# Nanobody Replacements Against an Acyl Carrier Protein

Target, acyl carrier protein from a candidate division NC10 bacterium: MQAMKEQYSPMADGGTSYETILKDIFARLEPHAKSGRELSESTDLNRDLNLDSLAVMELMFELEDRFNISVPMNLLPEVSTIGDLAKLVQRIEARRR

Starting nanobody, numbered sequentially along the chain: QVQLQESGGGLVQPGGSLRLSCAASGSTLSNYFVGWYRQVPGKERELVATILSDDVTRFADSARGRFTISRGNAKNTVYLQMNNLKPEDTAVYYCWSLNASNFKNQTWGQGTQVTVSS

In silico complex, binder last:
């Protein structure tokens, strides 16, 4: 936890850490995890979790709401793994506005 | 492999309307997300509107209430109806698609110029 993170300037905070975004994505994807496999940042959304474009888009909508961002859909092809998705979310949040 | 061709751009006065068409060849668009992006010279492409494979639509704030997006009866066409056009809407408009079953499979059209000027 950041020592100087007070309630008086939540809108002026820096972007959300990669680790925080990553943990949020892990929690959302836990129901899709295959038996005997743990999720990691190298987990592939399609190959390992069998998510198609619609499922990934629904996940993206949830992340948009959670992090108050708007993710351009044309960037989705850059994403293969959970780590890629977390980096994309972090990048978009940093460039928001 | 789908290929996209835009049409319907042109010169229009402020307050006017245009309907852009995106025609697909090589496949129908029924299993595709389809969107319209626009680009002003020197800036990145920005989303205007999308229609997902389940027909849910989304709009940029600048387009909400003025633009609509729809699929044509021909299954290979998507339209962007643009009403109450403003000079700020001047851009090259691109059709974009994403395969609903393979999020790595995206395609861009060549673009059509829209110019809103007095």
């Amino acid at each position: 936890m950041q020592a100087m993170k007070e309630q008086y300037s939540p809108m002026a905070d820096g972007g959300t850490s990669y680790e925080t975004i990553l943990k949020d994505i892990f929690a959302r994807l836990e129901p899709h995890a295959k038996s005997g496999r743990e999720l990691s940042e190298s987990t592939d959304l399609n190959r390992d979790l069998n998510l198609d474009s619609l499922a990934v888009m629904e996940l993206m909508f949830e992340l948009e709401d959670r992090f108050n961002i708007s993710v351009p859909m044309n960037l989705l092809p850059e994403v293969s793994t959970i780590g890629d998705l977390a980096k994309l979310v972090q990048r978009i949040e940093a460039r928001r506005r | 492999q789908v290929q996209l061709q835009e049409s319907g751009g042109g010169l229009v006065q402020p307050g006017g309307s245009l309907r852009l068409s995106c025609a697909a060849s090589g496949s129908t668009l029924s299993n595709y997300f389809v969107g319209w992006y626009r680009q002003v010279p020197g800036k990145e492409r920005e989303l205007v509107a999308t229609i997902l494979s389940d027909d849910v639509t989304r709009f940029a704030d600048s387009a909400r209430g003025r633009f609509t997006i729809s699929r044509g009866n021909a299954k290979n066409t998507v339209y962007l109806q643009m009403n109450n056009l403003k000079p700020e809407d001047t851009a090259v408009y691109y059709c974009w698609s994403l395969n609903a079953s393979n999020f790595k499979n995206q395609t861009w059209g060549q673009g059509t110029q829209v110019t809103v000027s007095s």

Every structure and every effect below is computed, obtained by comparing a structure prediction model's interface scores between designs; nothing here is measured.

## 1. F103->T

What is the likely effect of F103->T, in CDR3?

Prediction: A likely loss in binding, so the starting design remains the incumbent. F103 packs against the target's N46, S53 and V56, and its backbone hydrogen-bonds to S53. With T103 the model finds no dependable pose. A plausible reason is that threonine is too small and too polar to replace the phenylalanine ring's hydrophobic contact.

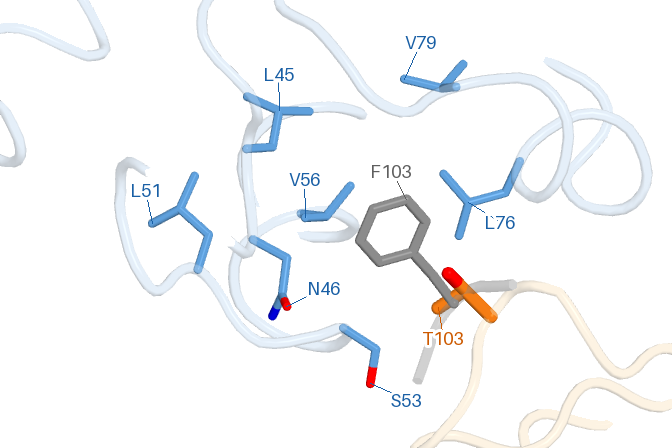
F103->T beside the target's N46, S53 and V56, with the old side chain gray, the new one orange and target residues blue. The close-ups each come from a single predicted structure, whose polar contacts are dashed; only those that persist from model to model count as bonds in the text.

## 2. W96->D + N99->Y + F103->L + K104->R

Is complex formation with the target favoured or disfavoured by W96->D + N99->Y + F103->L + K104->R, all in CDR3?

Prediction: Strongly disfavoured; the incumbent is kept. W96 packs on the target's M73 and N74, the backbones of N99 and F103 hydrogen-bond to S53, and K104 reaches the backbone of P77 and V79 as well as S80. None of the four new residues is placed reliably. D96 probably hurts, since it sets a charge where an aromatic ring met M73, but the four replacements cannot be separated.

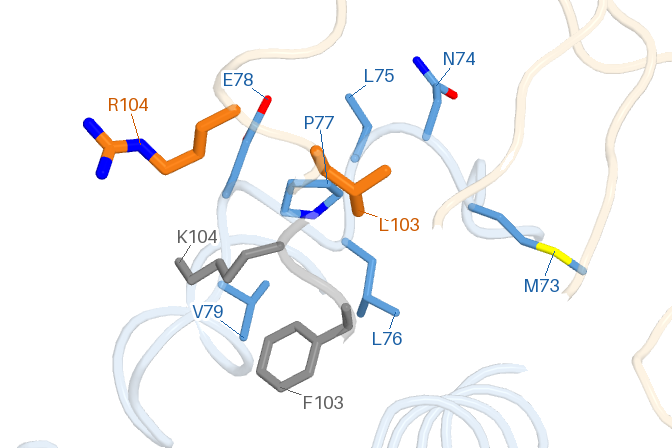
F103->L and K104->R laid onto the earlier design's pose, near the target's L76, P77 and V79.

## 3. W96->Y

Summarise the binding consequence of the W96->Y variant for the target.

Prediction: Enhanced binding. Y96 is carried forward in a new incumbent. Like W96, it packs on the target's M73 and N74. Elsewhere, the binder's F33 adds contact with M73 and R58 adds a salt bridge with D65, while N99, A100 and F103 each lose a backbone hydrogen bond to S53. The direct contacts do not explain the gain; the new salt bridge may contribute, as it pairs opposite charges.

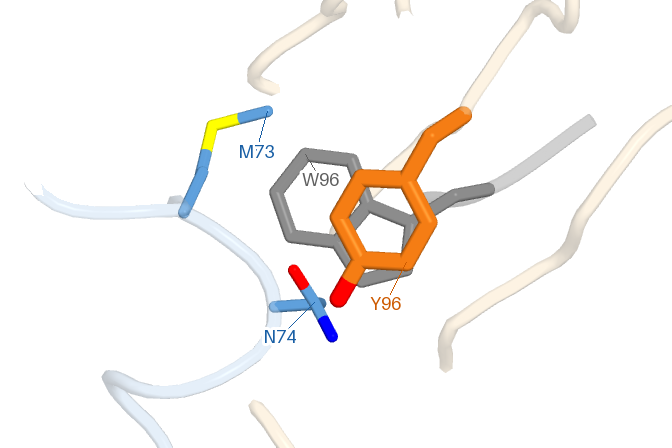
W96->Y against the target's M73 and N74.

## 4. S53->H + Q106->S

Is there any binding benefit from S53->H in CDR2 + Q106->S in CDR3?

Prediction: None. It's a liability, and the incumbent stands. The binder's S53 only grazes the target's L54, whereas H53 packs on it. Q106 makes slight contact with N74 and P77, and S106 keeps only the touch on P77. Meanwhile L52 loses its packing on L54 and M57, and D54 loses L54. The likely cost is this lost hydrophobic contact from L52, though neither replacement can be blamed alone.

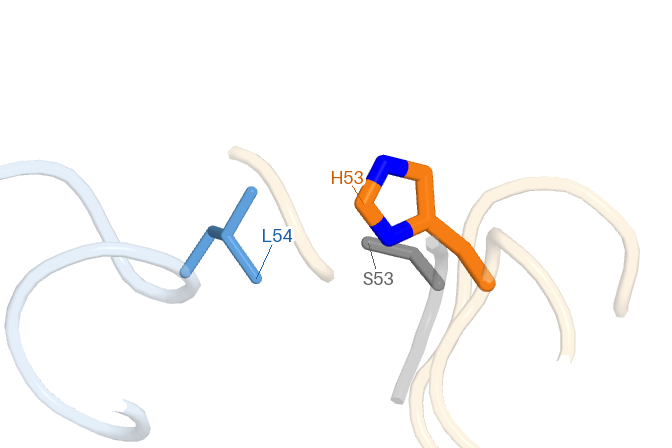
S53->H near the target's L54.

## 5. F33->Y + V34->F + R58->M + Y96->T

Does F33->Y + V34->F in CDR1, with R58->M in CDR2 and Y96->T in CDR3, reduce binding to the target?

Prediction: Yes, it reduces it, and by a wide margin, so nothing is adopted. In the incumbent, F33 packs on the target's S53, L54, M57 and M73, V34 lightly meets M73, R58 packs on F61 and pairs with E64 and D65, and Y96 covers M73 and N74. The variant gives no trustworthy pose. Methionine carries no charge to answer the two acids, which may be part of the problem; the shares of the four are unknown.

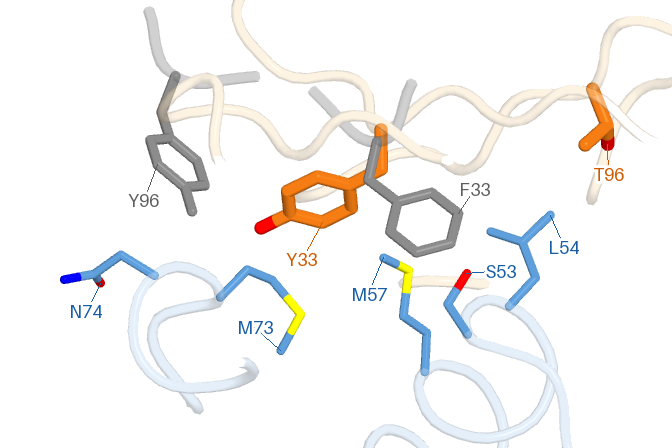
F33->Y and Y96->T, with the target's L54, M57, M73 and N74.

## 6. S53->T + Y96->W + A100->S + N102->I

What is the likely effect of S53->T in CDR2 + Y96->W + A100->S + N102->I in CDR3?

Prediction: A likely loss in binding, and a large one; the incumbent holds. The listed contacts barely change. T53 still only brushes the target's L54, W96 packs on M73 and N74 as Y96 does, the backbone at 100 keeps its hydrogen bond to the target's S53, and position 102 has no steady contact either way. The contacts therefore leave the drop unexplained. The return to tryptophan does agree with design 3, where tyrosine is preferred.

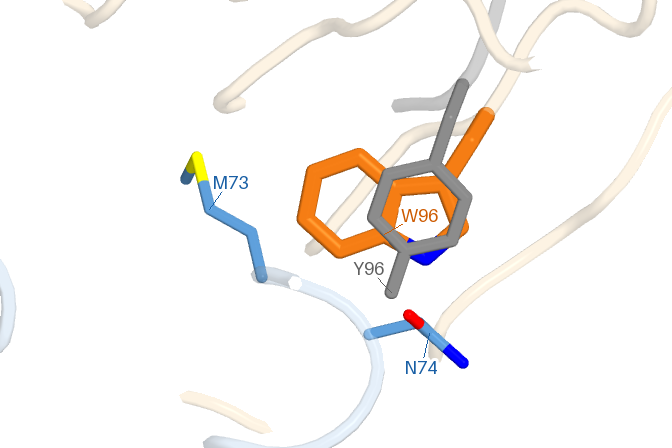
Y96->W against the target's M73 and N74.

## 7. T50->D + Y96->F

Is complex formation with the target favoured or disfavoured by T50->D in CDR2 + Y96->F in CDR3?

Prediction: Disfavoured; the incumbent is unchanged. D50 still packs on the target's M73, and F96 still packs on M73 and N74. Around them, F33 loses the target's S53, and both L52 and D54 lose L54, while Q106 gains P77. An acid beside nonpolar M73 is a likely weakness, but phenylalanine's missing hydroxyl could matter too.

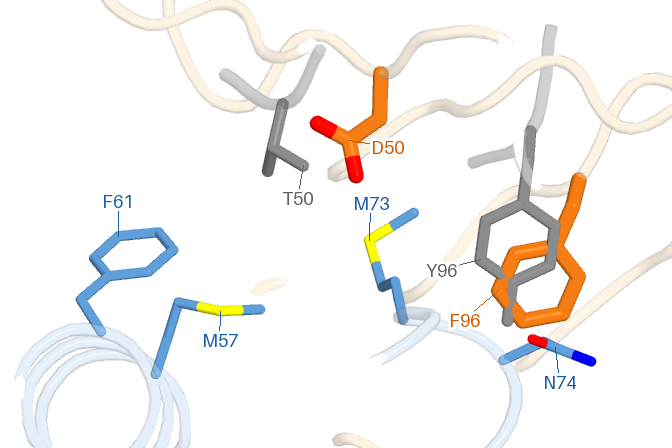
T50->D and Y96->F, with the target's M57, F61, M73 and N74.

## 8. L52->M

Summarise the binding consequence of the L52->M variant for the target.

Prediction: Greatly reduced binding, so L52 stays. In CDR2, L52 packs on the target's L54, M57 and F61; M52 keeps M57 and F61 but loses L54. D54 also loses L54, though it no longer sits near the like-charged E58. K104 and Q106 gain contacts with S80 and P77, which evidently do not compensate. The loss of hydrophobic contact at L54 is the likeliest reason.

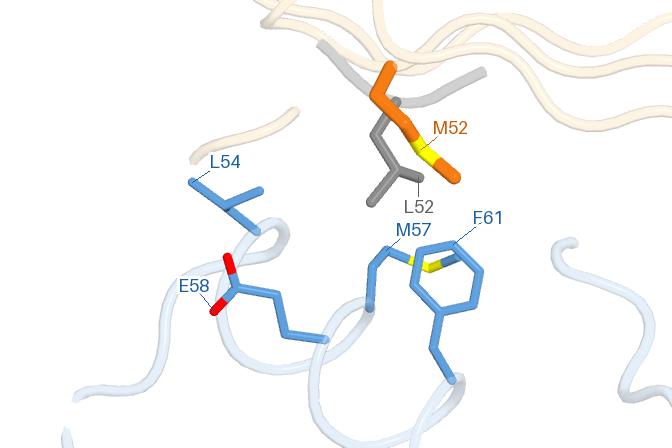
L52->M among the target's L54, M57, E58 and F61.

## 9. S101->A + F103->L

Is there any binding benefit from S101->A + F103->L, both in CDR3?

Prediction: Yes, a predicted benefit. Both replacements are carried forward in a new incumbent. S101 barely meets the target's S53, and A101 has no steady contact. F103 packs on S53, L76 and P77; L103 keeps L76 and P77. The binder's F33 and L98 both gain packing on L76, and this added hydrophobic contact may account for the gain. Which replacement brings it about is not resolved.

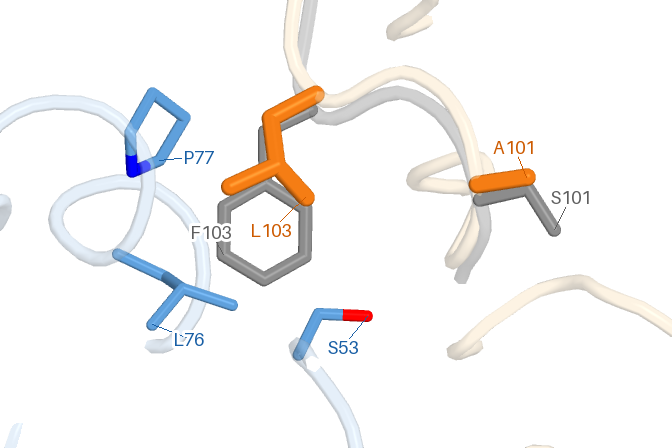
S101->A and F103->L near the target's S53, L76 and P77.

## 10. L52->R + R58->T

Does L52->R + R58->T, both in CDR2, reduce binding to the target?

Prediction: Yes, it reduces it severely, and the incumbent remains. L52 packs on the target's L54, M57 and F61, while R58 packs on F61 and forms salt bridges with E64 and D65. Neither new residue is placed with confidence. The pair probably fails because it puts a charge among hydrophobic side chains and removes one that faces acids.

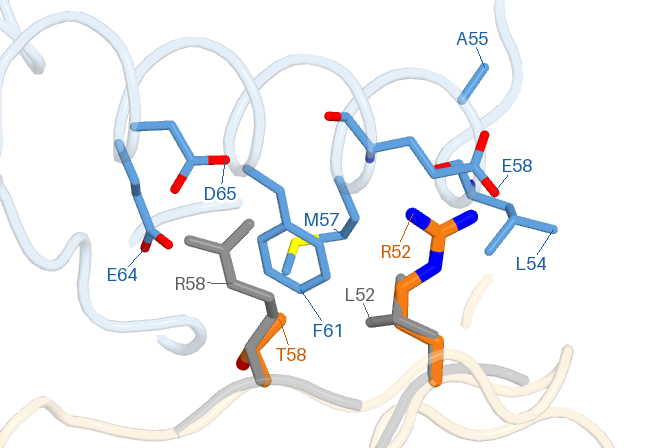
L52->R and R58->T laid onto the earlier design's pose, near the target's L54, M57, F61, E64 and D65.

## 11. Y96->R

What is the likely effect of Y96->R, in CDR3?

Prediction: A likely loss in binding, again large, and Y96 is retained. Y96 packs on the target's M73 and N74; with R96 the model offers no reliable placement. This replacement stands alone, so the drop belongs to it. Arginine probably fails because it trades an aromatic ring for a charged chain beside nonpolar M73.

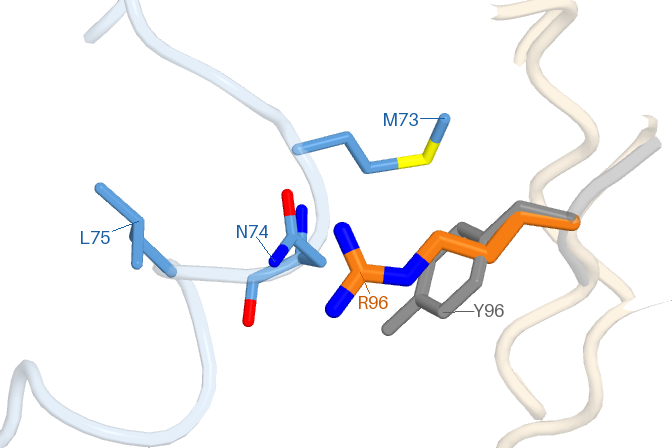
Y96->R laid onto the earlier design's pose, near the target's M73 and N74.

## 12. L52->P + R58->V

Is complex formation with the target favoured or disfavoured by L52->P + R58->V, both in CDR2?

Prediction: Strongly disfavoured; the incumbent stays in place. L52's packing on the target's L54, M57 and F61 and R58's salt bridges with E64 and D65 are both at stake, and the variant yields no secure pose. Valine is uncharged and cannot pair with the acids, a probable part of the loss, though P52 may be equally responsible.

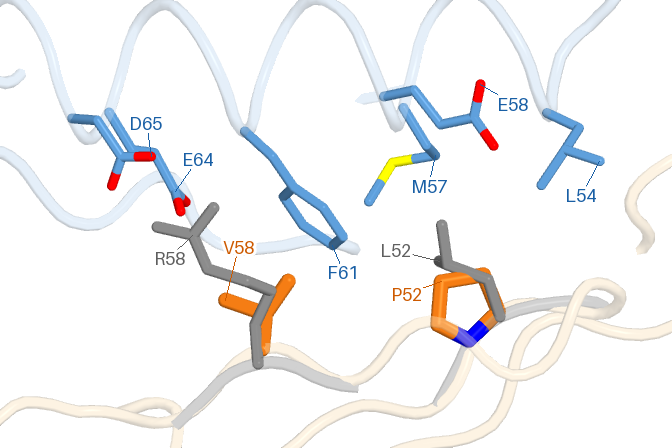
L52->P and R58->V laid onto the earlier design's pose, near the target's L54, F61, E64 and D65.

## 13. Y96->W + L103->F

Summarise the binding consequence of the Y96->W + L103->F variant for the target.

Prediction: Greatly reduced binding, and neither replacement is kept. W96 still packs on the target's M73 and N74. F103 gains L45, N46, S53 and V56, keeps L76 and loses P77. The whole pose shifts, however: F33 gives up M73 and L76, and L47 gives up P72. Those lost hydrophobic contacts may outweigh the gains, but the pair does not show which replacement is at fault.

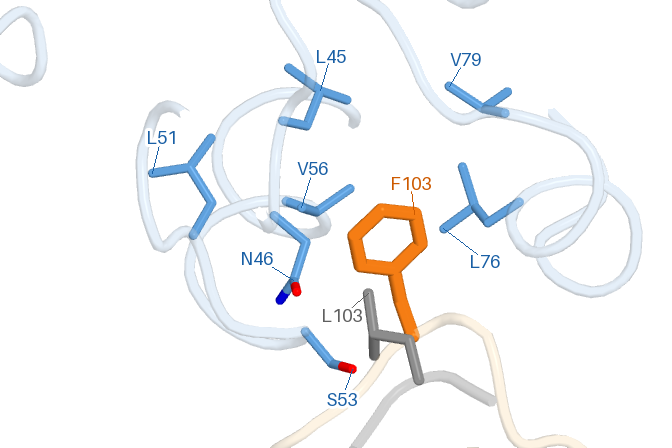
L103->F, with the old binder laid onto the new pose, near the target's N46, S53, V56 and L76.

## 14. V34->L + L52->F + D54->A + L103->F

Is there any binding benefit from V34->L in CDR1, L52->F + D54->A in CDR2 and L103->F in CDR3?

Prediction: None. It's a serious liability, and the incumbent continues. V34 only skims the target's M73, L52 packs on L54, M57 and F61, D54 packs on L54 close to like-charged E58, and L103 packs on L76 and P77. The variant has no well-defined pose. The larger F52 may not fit where leucine does, but this design cannot test that separately.

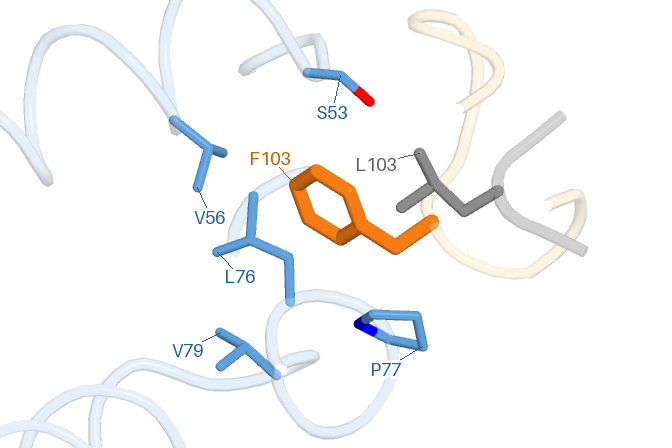
L103->F near the target's S53, V56, L76 and P77.

## 15. G35->S + T50->Q + V56->I + Q106->T

Does G35->S in CDR1, with T50->Q + V56->I in CDR2 and Q106->T in CDR3, reduce binding to the target?

Prediction: Yes, it reduces it by a large margin; all four are dropped. Locally little is lost: Q50 packs on the target's M73, S35 and T106 make the same light contacts as before, and I56 loses a faint touch on F61. Further away, R58 loses its salt bridge with D65, F33 loses L76 and L47 loses P72. The weaker charge pairing is a likely factor, with no single replacement to blame.

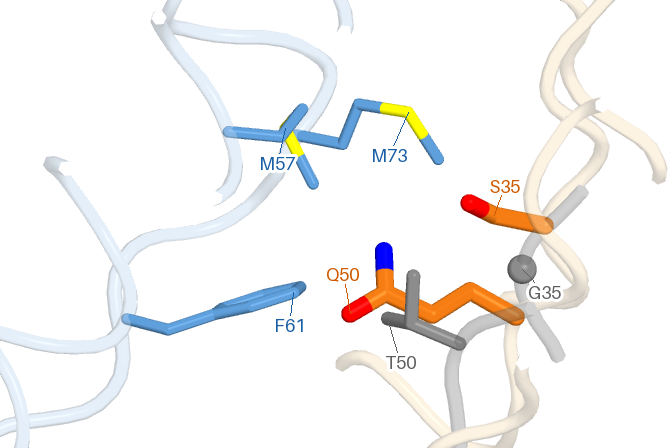
G35->S and T50->Q near the target's M57, F61 and M73.

## 16. A100->Q

What is the likely effect of A100->Q, in CDR3?

Prediction: A likely loss in binding, a large one, so A100 stays. Its backbone hydrogen-bonds to the target's S53. With Q100 no convincing pose emerges. Glutamine's backbone could in principle make the same bond, so the longer, polar side chain is the probable obstacle.

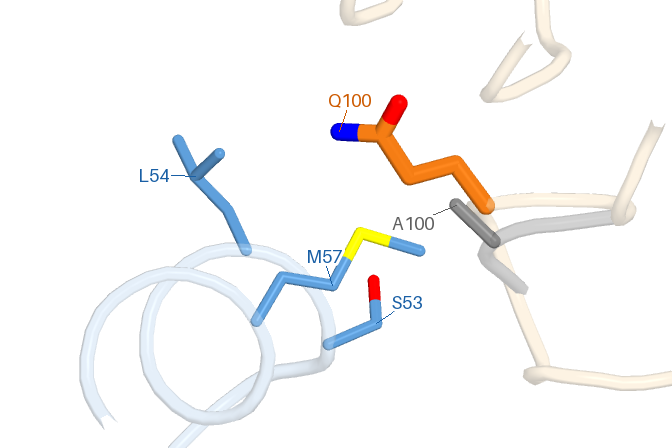
A100->Q near the target's S53, L54 and M57.

## 17. R58->Y + L98->F

Is complex formation with the target favoured or disfavoured by R58->Y in CDR2 + L98->F in CDR3?

Prediction: Strongly disfavoured, leaving the incumbent as it is. R58 packs on the target's F61 and pairs with E64 and D65, while L98 packs on L76 and P77. Neither replacement settles into a credible position. Tyrosine could still meet F61 but lacks the positive charge for the acids, a likely cost; the effect of F98 remains unseparated.

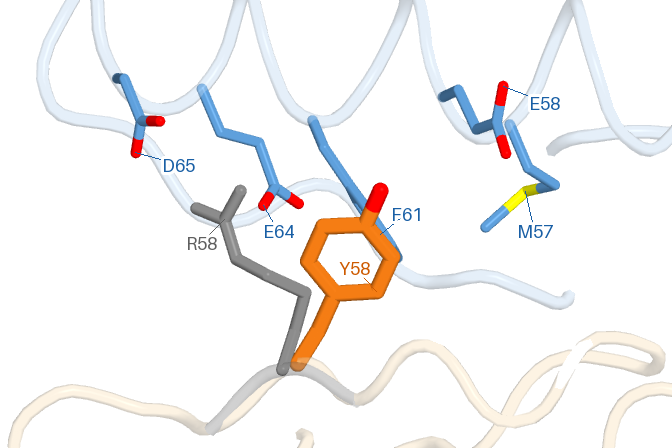
R58->Y laid onto the earlier design's pose, near the target's F61, E64 and D65.

## 18. S53->T + V56->K + N102->T + L103->F

Summarise the binding consequence of the S53->T + V56->K + N102->T + L103->F variant for the target.

Prediction: Enhanced binding, and all four replacements enter the incumbent. In CDR2, V56 barely reaches the target's F61, whereas K56 packs on it and forms a salt bridge with E58. In CDR3, F103 packs on S53, V56, M57 and L76, and K104 gains P77. T53 still only grazes L54, and T102 has no steady contact. The new pairing of opposite charges at E58 is a likely contributor, though the four are not tested apart.

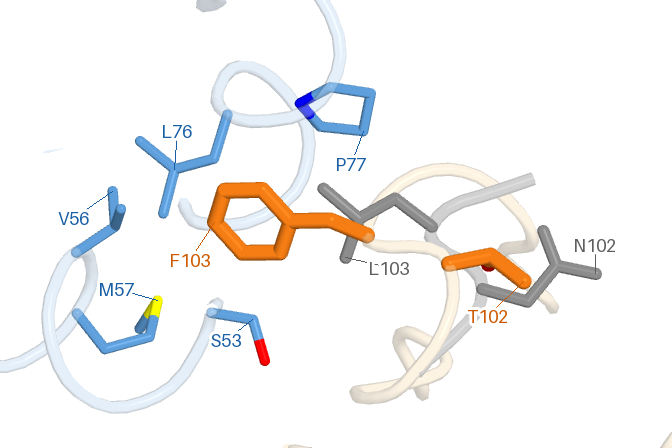
N102->T and L103->F near the target's S53, V56, M57 and L76.

## The final design

This last incumbent is the best overall, predicted to be far better than the start. It differs by T53, K56, Y96, A101 and T102; position 103 is phenylalanine again.

Final nanobody: QVQLQESGGGLVQPGGSLRLSCAASGSTLSNYFVGWYRQVPGKERELVATILTDDKTRFADSARGRFTISRGNAKNTVYLQMNNLKPEDTAVYYCYSLNAATFKNQTWGQGTQVTVSS

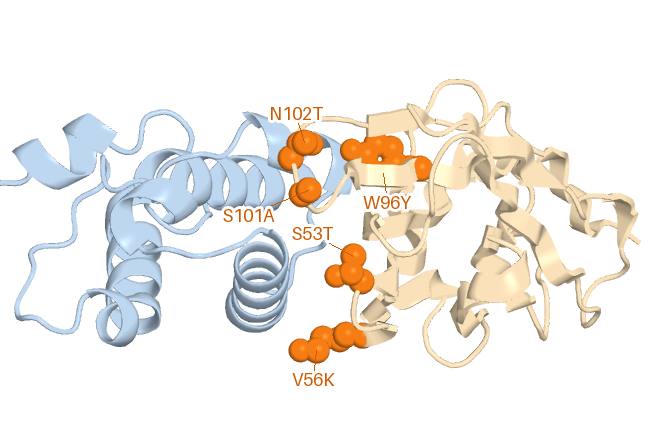
The whole final complex, with the target pale blue, the binder pale orange and the side chains that differ from the start as orange spheres.

## What this target wants from a binder

The predictions favor hydrophobic side chains against the target's L54, M57, F61, M73 and L76, with positive charges facing its acids.

Position 52 wants leucine: methionine alone is costly, and arginine, proline and phenylalanine appear only in losing combinations. Position 96 favors tyrosine, which beats tryptophan directly, while arginine alone fails badly. Position 103 needs a sizeable hydrophobic residue. Threonine alone loses, but leucine and phenylalanine each appear in both winning and losing designs, so the choice depends on its surroundings.

Position 58 appears to need arginine for E64 and D65; every uncharged substitute loses, though always in company. Lysine at 56 looks promising beside E58, with the same caution. Position 100 should stay small, since glutamine alone is strongly disfavoured. F33 spans several hydrophobic target residues and is best left alone, as its one replacement comes in a losing group.

Avoid charge beside M73, lost packing at L54 and lost positive charge near the acids. Contacts alone are an imperfect guide: design 6 keeps nearly all of its direct ones and still falls far behind.